Side-chain changes in a minibinder against a YcfA-like protein

The starting design was a 68-residue minibinder that laid two helices across the strands and an adjoining helix of its target, a YcfA-like protein.

Target sequence: MRSLPVSKKIPPMSSQKFVKLLNRGDARFVRQSGTSHAIFKREKDGTIYRAPVIMARNELSPKYMKLVLRQLGFTDAEIEALV

Starting binder sequence: QEEEEATEDSFSRRERRRFIAEFNRLLRMEDYYDDIVAKSGGGVAAGARMMIASLKSQISEIIRAANQ

Predicted starting complex, target first:
């Protein structure tokens, strides 16, 4: 059996694609905050987490998206499963 | 005792904790002023709206810096 580790880094993506990814992970839109970002929330084990999501960008950085996902309570395993 | 052997992941964790702490502080302040706007009028509500605008701008700055 021959296998190589496959990269699991979050690829750059648009705000629109990232929102769809967040929805798949059960993070939901709460409100728009001005013109720059929206607040999303995710309930996990009785705790509500909130994060600011940039809504109008054609490309979000992987670093920023990882910060948002971790702030919403996603584990590394959950992140790898979504990308 | 030297437990400060930094790894790339430990720097990311510290940076993440700072981001989370600052965002949550700003968001709780925004929630506070949102409640004032909902329950007040006139000059009190106007002042709270100005604070909300400032808080939204501060959140925008930290996420813009994180997004580069």
């Amino acid at each position: 059996m021959r296998s190589l580790p496959v990269s699991k880094k979050i690829p750059p993506m648009s705000s629109q694609k990232f929102v769809k990814l967040l929805n798949r992970g059960d993070a939901r839109f709460v409100r728009q905050s001005g013109t720059s970002h929206a607040i999303f929330k995710r309930e996990k084990d009785g705790t509500i987490y909130r994060a600011p999501v940039i809504m109008a960008r054609n490309e979000l950085s992987p670093k920023y998206m990882k910060l948002v996902l971790r702030q919403l309570g996603f584990t590394d395993a959950e992140i790898e499963a979504l990308v | 005792q030297e437990e400060e052997e930094a790894t790339e992941d430990s720097f990311s964790r510290r940076e993440r904790r700072r981001f989370i702490a600052e965002f949550n502080r700003l968001l709780r302040m925004e929630d506070y002023y949102d409640d004032i706007v909902a329950k007040s009028g006139g000059g009190v509500a106007a002042g709270a709206r100005m604070m909300i605008a400032s808080l939204k701008s501060q959140i925008s700055e930290i996420i813009r810096a994180a997004n580069q």

On the binder's first helix, Phe19, Ile20 and Phe23 covered a patch that included target Pro52, Leu67 and Gln71. Salt bridges flanked this patch: binder Glu15 paired with target Lys63, binder Glu30 with target Arg31, and binder Asp31 with target Arg31 and Arg50. On the second helix, Ile59 and Ile63 rested against target His37 and Pro52, while Asn67 reached the target loop containing Ser61.

All structures here were computed, as was every verdict on stronger, weaker or unchanged binding; none was measured. Each step changed the best design so far and was compared with it.

1. Ala66→Gln, on the second helix, was predicted to bind far worse and was discarded. The alanine had lain against target Tyr64, whereas glutamine met target Leu67, and binder Ser60 gained a hydrogen bond to target Ser36. Trading a methyl group beside an aromatic ring for a polar amide beside a leucine may have been unfavorable, though the contacts hardly explain so large a loss.

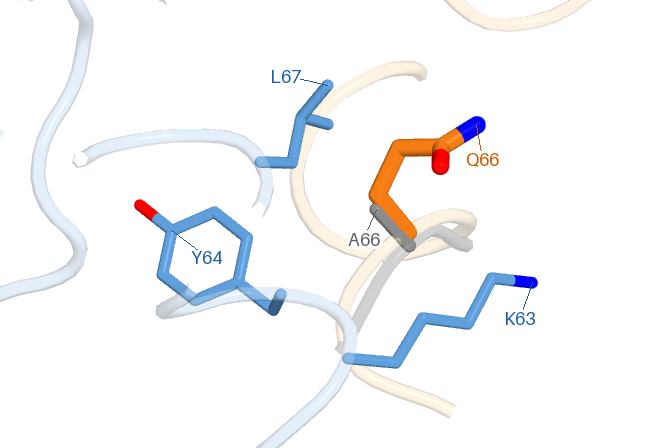
Ala66→Gln, with the old side chain in gray, the new one in orange, and target Lys63, Tyr64 and Leu67 in blue. Each close-up shows one of several predicted models, with close polar atoms joined by dashes; the text counts only contacts that most of the models share.

2. Asn67→Leu gave a much poorer predicted binder, so asparagine stayed. It had nestled among target Ile54, Leu60 and Tyr64 and made hydrogen bonds with target Ser61. Leucine is similar in size, but its side chain cannot hydrogen-bond, which suggests that polarity mattered here. The variant could not be placed reliably on the target, leaving its contacts unknown.

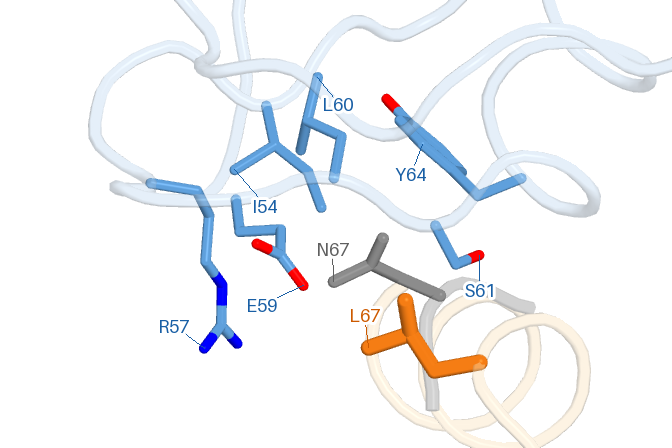
Asn67→Leu, with target Ile54, Arg57, Glu59, Leu60, Ser61 and Tyr64.

3. Leu27→Tyr/Asp34→Met was predicted to be harmless, but offered no gain and was not kept. Tyrosine retained leucine's contact with target Arg50, added a hydrogen bond to it and reached target Ile39. Methionine leaned on target Arg31, which aspartate had only grazed. Meanwhile, the salt bridges from binder Glu30 to target Arg31 and from binder Asp31 to target Arg50 disappeared, so gains and losses may have cancelled.

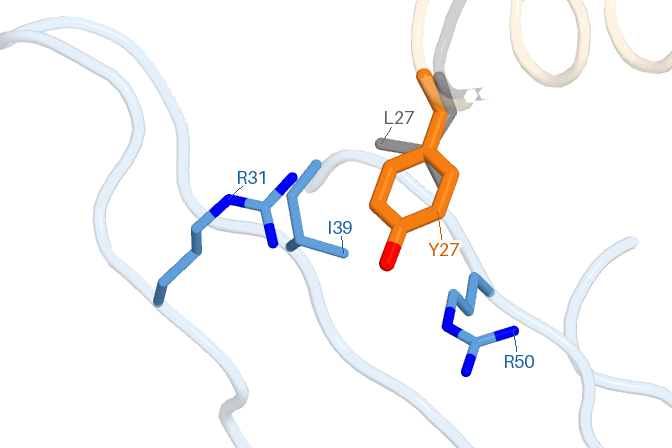
Leu27→Tyr, shown with target Arg31, Ile39 and Arg50.

4. Asn67→Glu was expected to reduce affinity sharply and was set aside. The modelled complex was too uncertain to show what replaced asparagine's contacts around target Ser61 and Tyr64. Glutamate is polar, but also longer and charged, and a site partly lined by hydrophobic residues may not have repaid the cost of stripping water from a carboxylate.

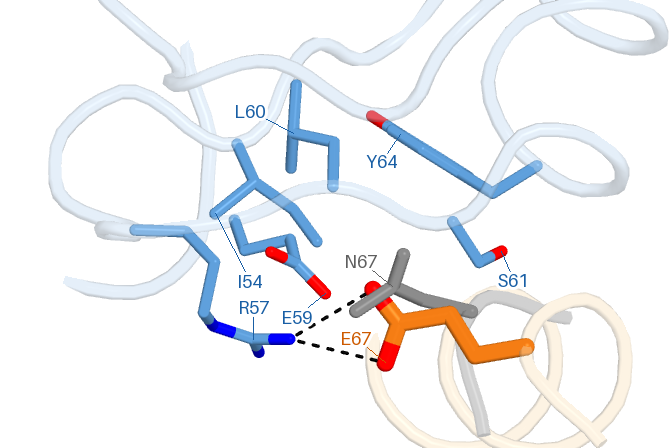
Asn67→Glu amid target Ile54, Arg57, Glu59, Leu60, Ser61 and Tyr64.

5. With Arg16→Val/Glu30→Asp, the design was predicted to bind far more weakly, and neither change was retained. Binder Arg16 had lain along target Leu67 and Arg70, despite sharing the latter's positive charge, and binder Glu30 had paired with target Arg31. Both replacements shortened the side chain, but no dependable structure emerged, and this step alone could not apportion the loss.

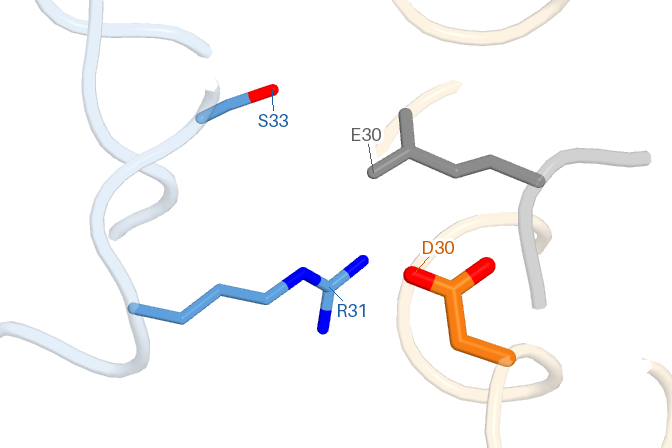
Glu30→Asp with target Arg31 and Ser33, the variant superimposed on the earlier design's pose.

6. Glu30→Asp alone was predicted to be very harmful and was also dropped. It therefore sufficed for a large loss, leaving the effect of Val16 unknown. The binder's placement was again uncertain. Aspartate keeps the charge but is one methylene shorter and less favorable in a helix, so it may have fallen short of target Arg31 or unsettled the backbone. Reach is probably not the whole explanation, since step 3 lost that salt bridge without a net penalty.

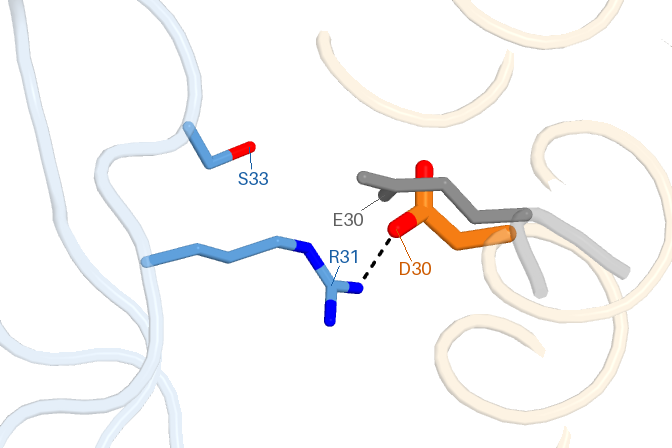
Glu30→Asp beside target Arg31 and Ser33.

7. Ile59→Lys/Asn67→Leu was predicted to bind much worse, leaving the starting design in place. The pair put a charge where isoleucine had covered target His37 and Pro52, and removed the amide beside target Ser61. No trustworthy arrangement of the complex was found. Because leucine at position 67 had already caused a large predicted loss alone, the lysine could not be judged separately.

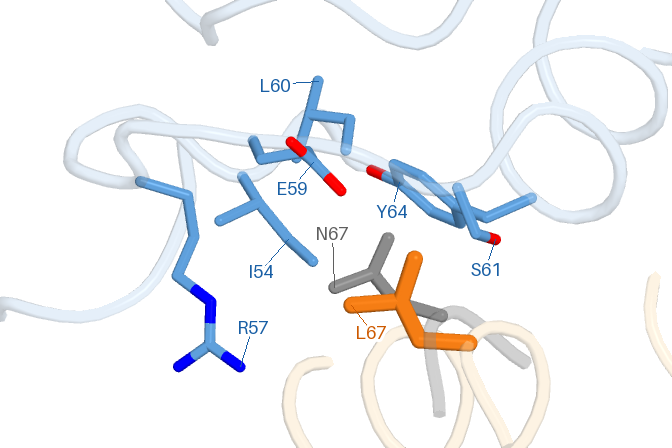
Asn67→Leu overlaid on the earlier design's pose, with target Ile54, Arg57, Glu59, Leu60, Ser61 and Tyr64.

8. Asp34→Arg was expected to enhance affinity, and this variant became the best design so far. Where aspartate had scarcely reached target Arg31, arginine lay against it, and binder Ser60 gained a hydrogen bond to target Ser36. Charge alone would argue against this change. However, arginines can stack their flat guanidinium groups, and that contact, or a small adjustment across the interface, may have outweighed the repulsion.

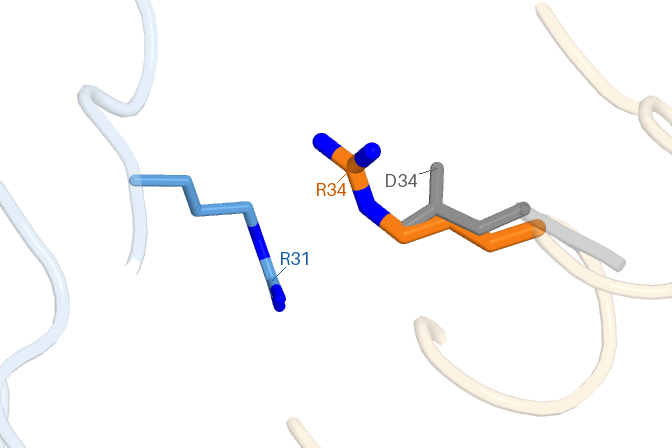
Asp34→Arg next to target Arg31.

9. Asn24→Gln/Glu30→Trp made a far poorer predicted binder and was rejected. Binder Asn24 had hydrogen-bonded to target Gln71, and binder Glu30 had formed a salt bridge with target Arg31. A longer amide could have spoiled the first interaction, and a bulky neutral ring could not supply the second. With the binding geometry unresolved and neither change tested alone, the cause remained open.

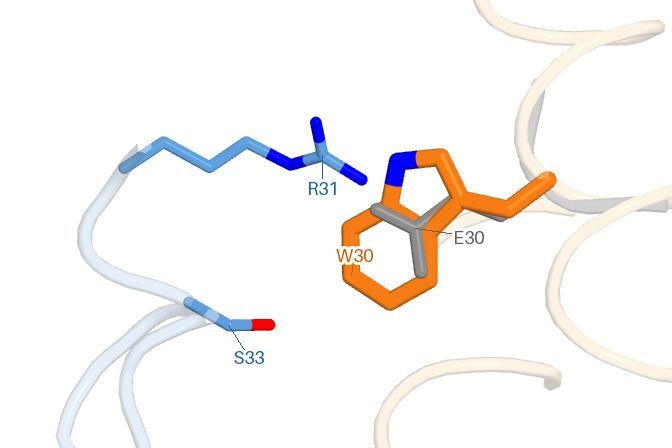
Glu30→Trp with target Arg31 and Ser33, the variant mapped onto the earlier design's pose.

10. Phe19→Ile/Lys56→Asp was predicted to bind more tightly, and both changes were carried forward. Phenylalanine had touched target Pro52 and Leu67, while isoleucine kept only Leu67. Aspartate preserved lysine's contact with target Ser33 and added a hydrogen bond, as suits a carboxylate near a serine. Elsewhere, binder Asp9 formed a salt bridge with target Lys9 and binder Ile20 reached target Leu67, while binder Phe23 left target Ile39, Arg50 and Ala51. The first helix seems to have resettled, but neither change could be credited alone.

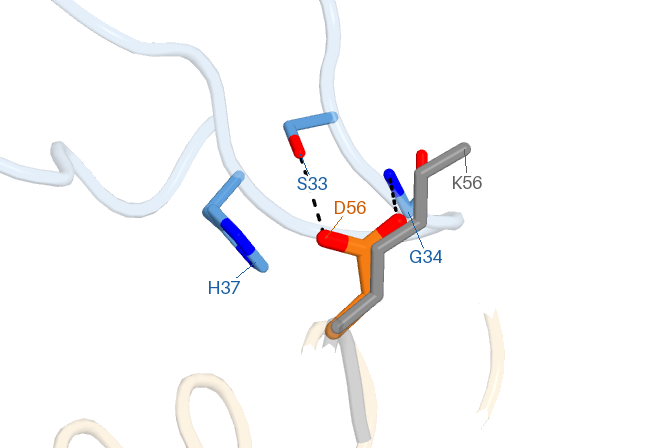
Lys56→Asp, shown with target Ser33, Gly34 and His37.

11. Tyr32→Phe left predicted binding about the same, and tyrosine was retained. Neither ring made a lasting contact with the target from this position on the first helix. Removing the hydroxyl group therefore presumably took nothing from the interface.

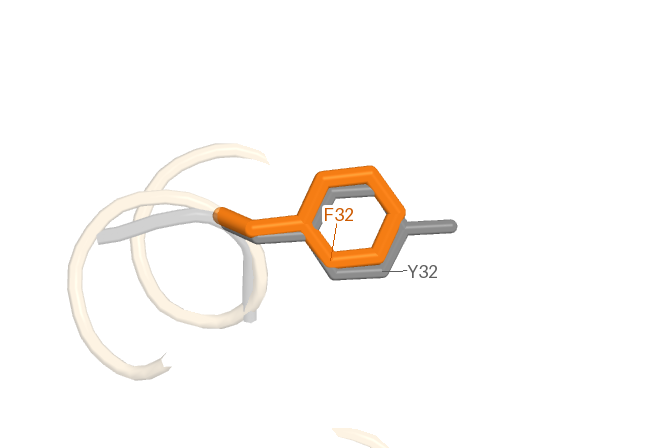
Tyr32→Phe, with no target residue near enough to be drawn.

12. Phe23→Ile was predicted to be helpful and joined the best design so far. Isoleucine touched target Pro52 and Gln71, just as phenylalanine had. Binder Arg16 now met the like-charged target Lys66, and binder Asn67 picked up contact with target Ile54. In exchange, binder Asp9 lost its salt bridge to target Lys9, and binder Phe11 left target Lys63. The smaller hydrophobic side chain may have let the helices seat better, although these mixed shifts give no clear explanation.

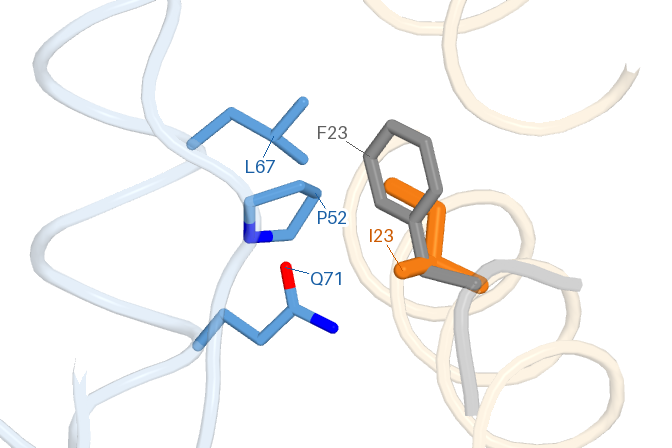
Phe23→Ile among target Pro52, Leu67 and Gln71.

13. Thr7→Ser was predicted to be neutral and was not adopted. This position lay in a binder loop, where neither residue engaged the target consistently. The change kept a hydroxyl and removed only a methyl group, which apparently contributed little.

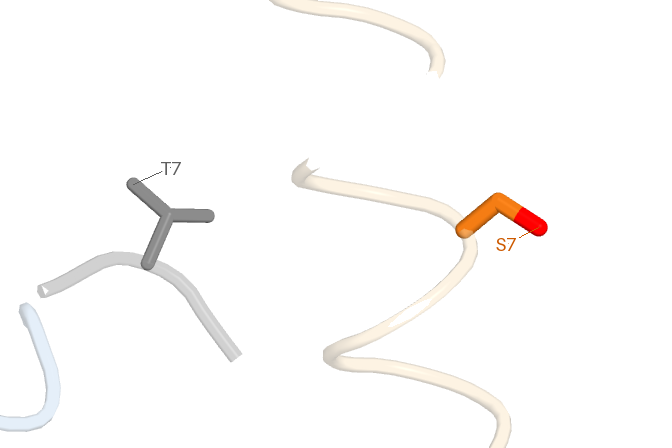
Thr7→Ser, with the old binder superimposed on the new pose and no target residue close enough to draw.

14. Asn67→Phe was predicted to bind more weakly and went no further. The ring lay against target Lys63, Tyr64 and Leu67, giving up asparagine's contacts with target Ile54 and Leu60 and its hydrogen bonds with target Ser61. Binder Ser60 also lost its hydrogen bond to target Ser36, and binder Ile63 parted from target His37. The ring probably fitted the loop site poorly and disturbed the neighboring turns of the second helix.

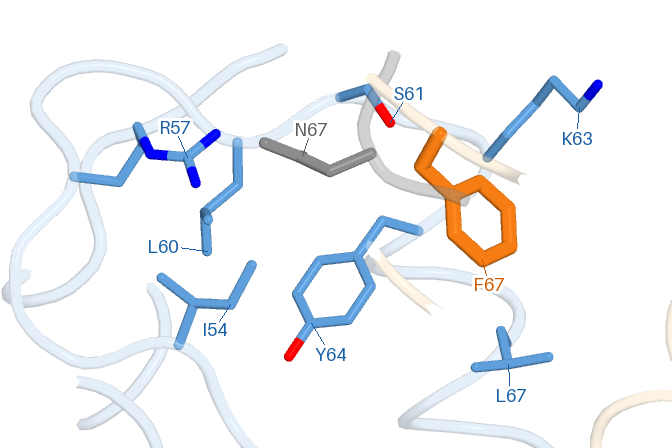
Asn67→Phe, with target Ile54, Arg57, Leu60, Ser61, Lys63, Tyr64 and Leu67.

15. Asn67→Ser was predicted to bind about as well as the best design so far, which stayed unchanged. Serine kept only the contact with target Tyr64, so the hydrogen bonds with target Ser61 were apparently dispensable in this design. Taken with leucine, glutamate and phenylalanine, this suggests a preference for a small, uncharged, polar residue, although the first two were tested in an earlier background.

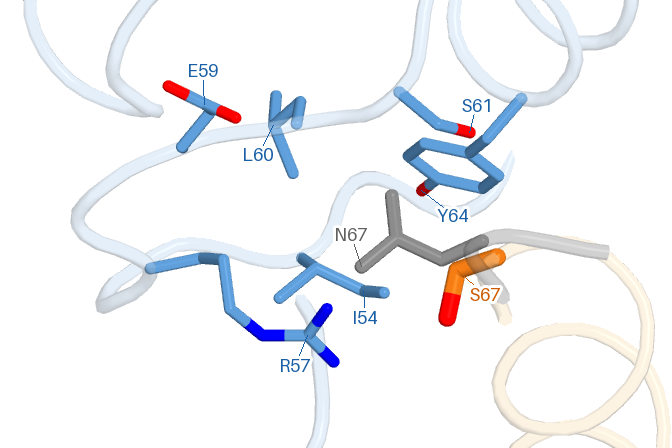
Asn67→Ser, shown with target Ile54, Arg57, Glu59, Leu60, Ser61 and Tyr64.

16. Asp56→His/Ala66→Tyr was expected to leave affinity essentially unchanged and was not carried forward. Aspartate had by now been touching target Ser33 and His37, and histidine kept only Ser33. Tyrosine rested on target Lys63, Tyr64 and Leu67, which alanine had merely brushed. The effects may have offset each other, or both may have been small. Tolerance of tyrosine also suggests that bulk alone did not explain the glutamine result in step 1.

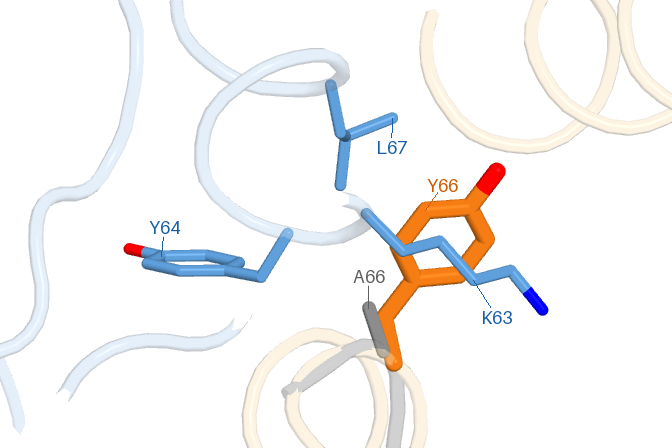
Ala66→Tyr beside target Lys63, Tyr64 and Leu67.

The best design overall came from step 12. It carried Phe19→Ile/Phe23→Ile/Asp34→Arg/Lys56→Asp and was predicted to bind far better than the start, with a confidently modelled interface.

Final binder sequence: QEEEEATEDSFSRRERRRIIAEINRLLRMEDYYRDIVAKSGGGVAAGARMMIASLDSQISEIIRAANQ

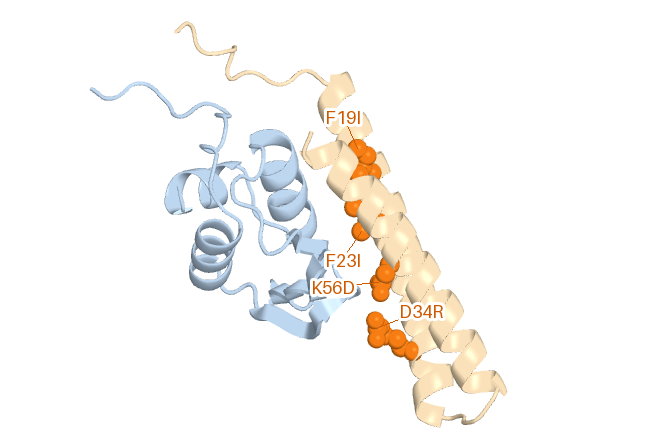
The whole final complex, with the target in pale blue, the binder in pale orange and the side chains that differ from the start as orange spheres.

For this target, the predictions favor an aliphatic center: isoleucines at binder positions 19, 20 and 23 over target Leu67, Gln71 and Pro52, and at 59 and 63 over target His37 and Pro52. Of these, only Ile23 was isolated as an improvement. Around that center they favor polar residues, with binder Glu30 and Arg34 at target Arg31. The best model also placed binder Asn24 at target Gln71, binder Asp31 at target Arg50, binder Asp56 near target Ser33 and binder Ser60 at target Ser36, though none of these was tested alone.

At binder position 67, the predictions favor a small, neutral, polar side chain such as asparagine or serine, and disfavor leucine, phenylalanine and glutamate. They also argue against shortening binder Glu30 to aspartate or putting glutamine at position 66, while conservative changes away from the interface, at positions 7 and 32, offer little.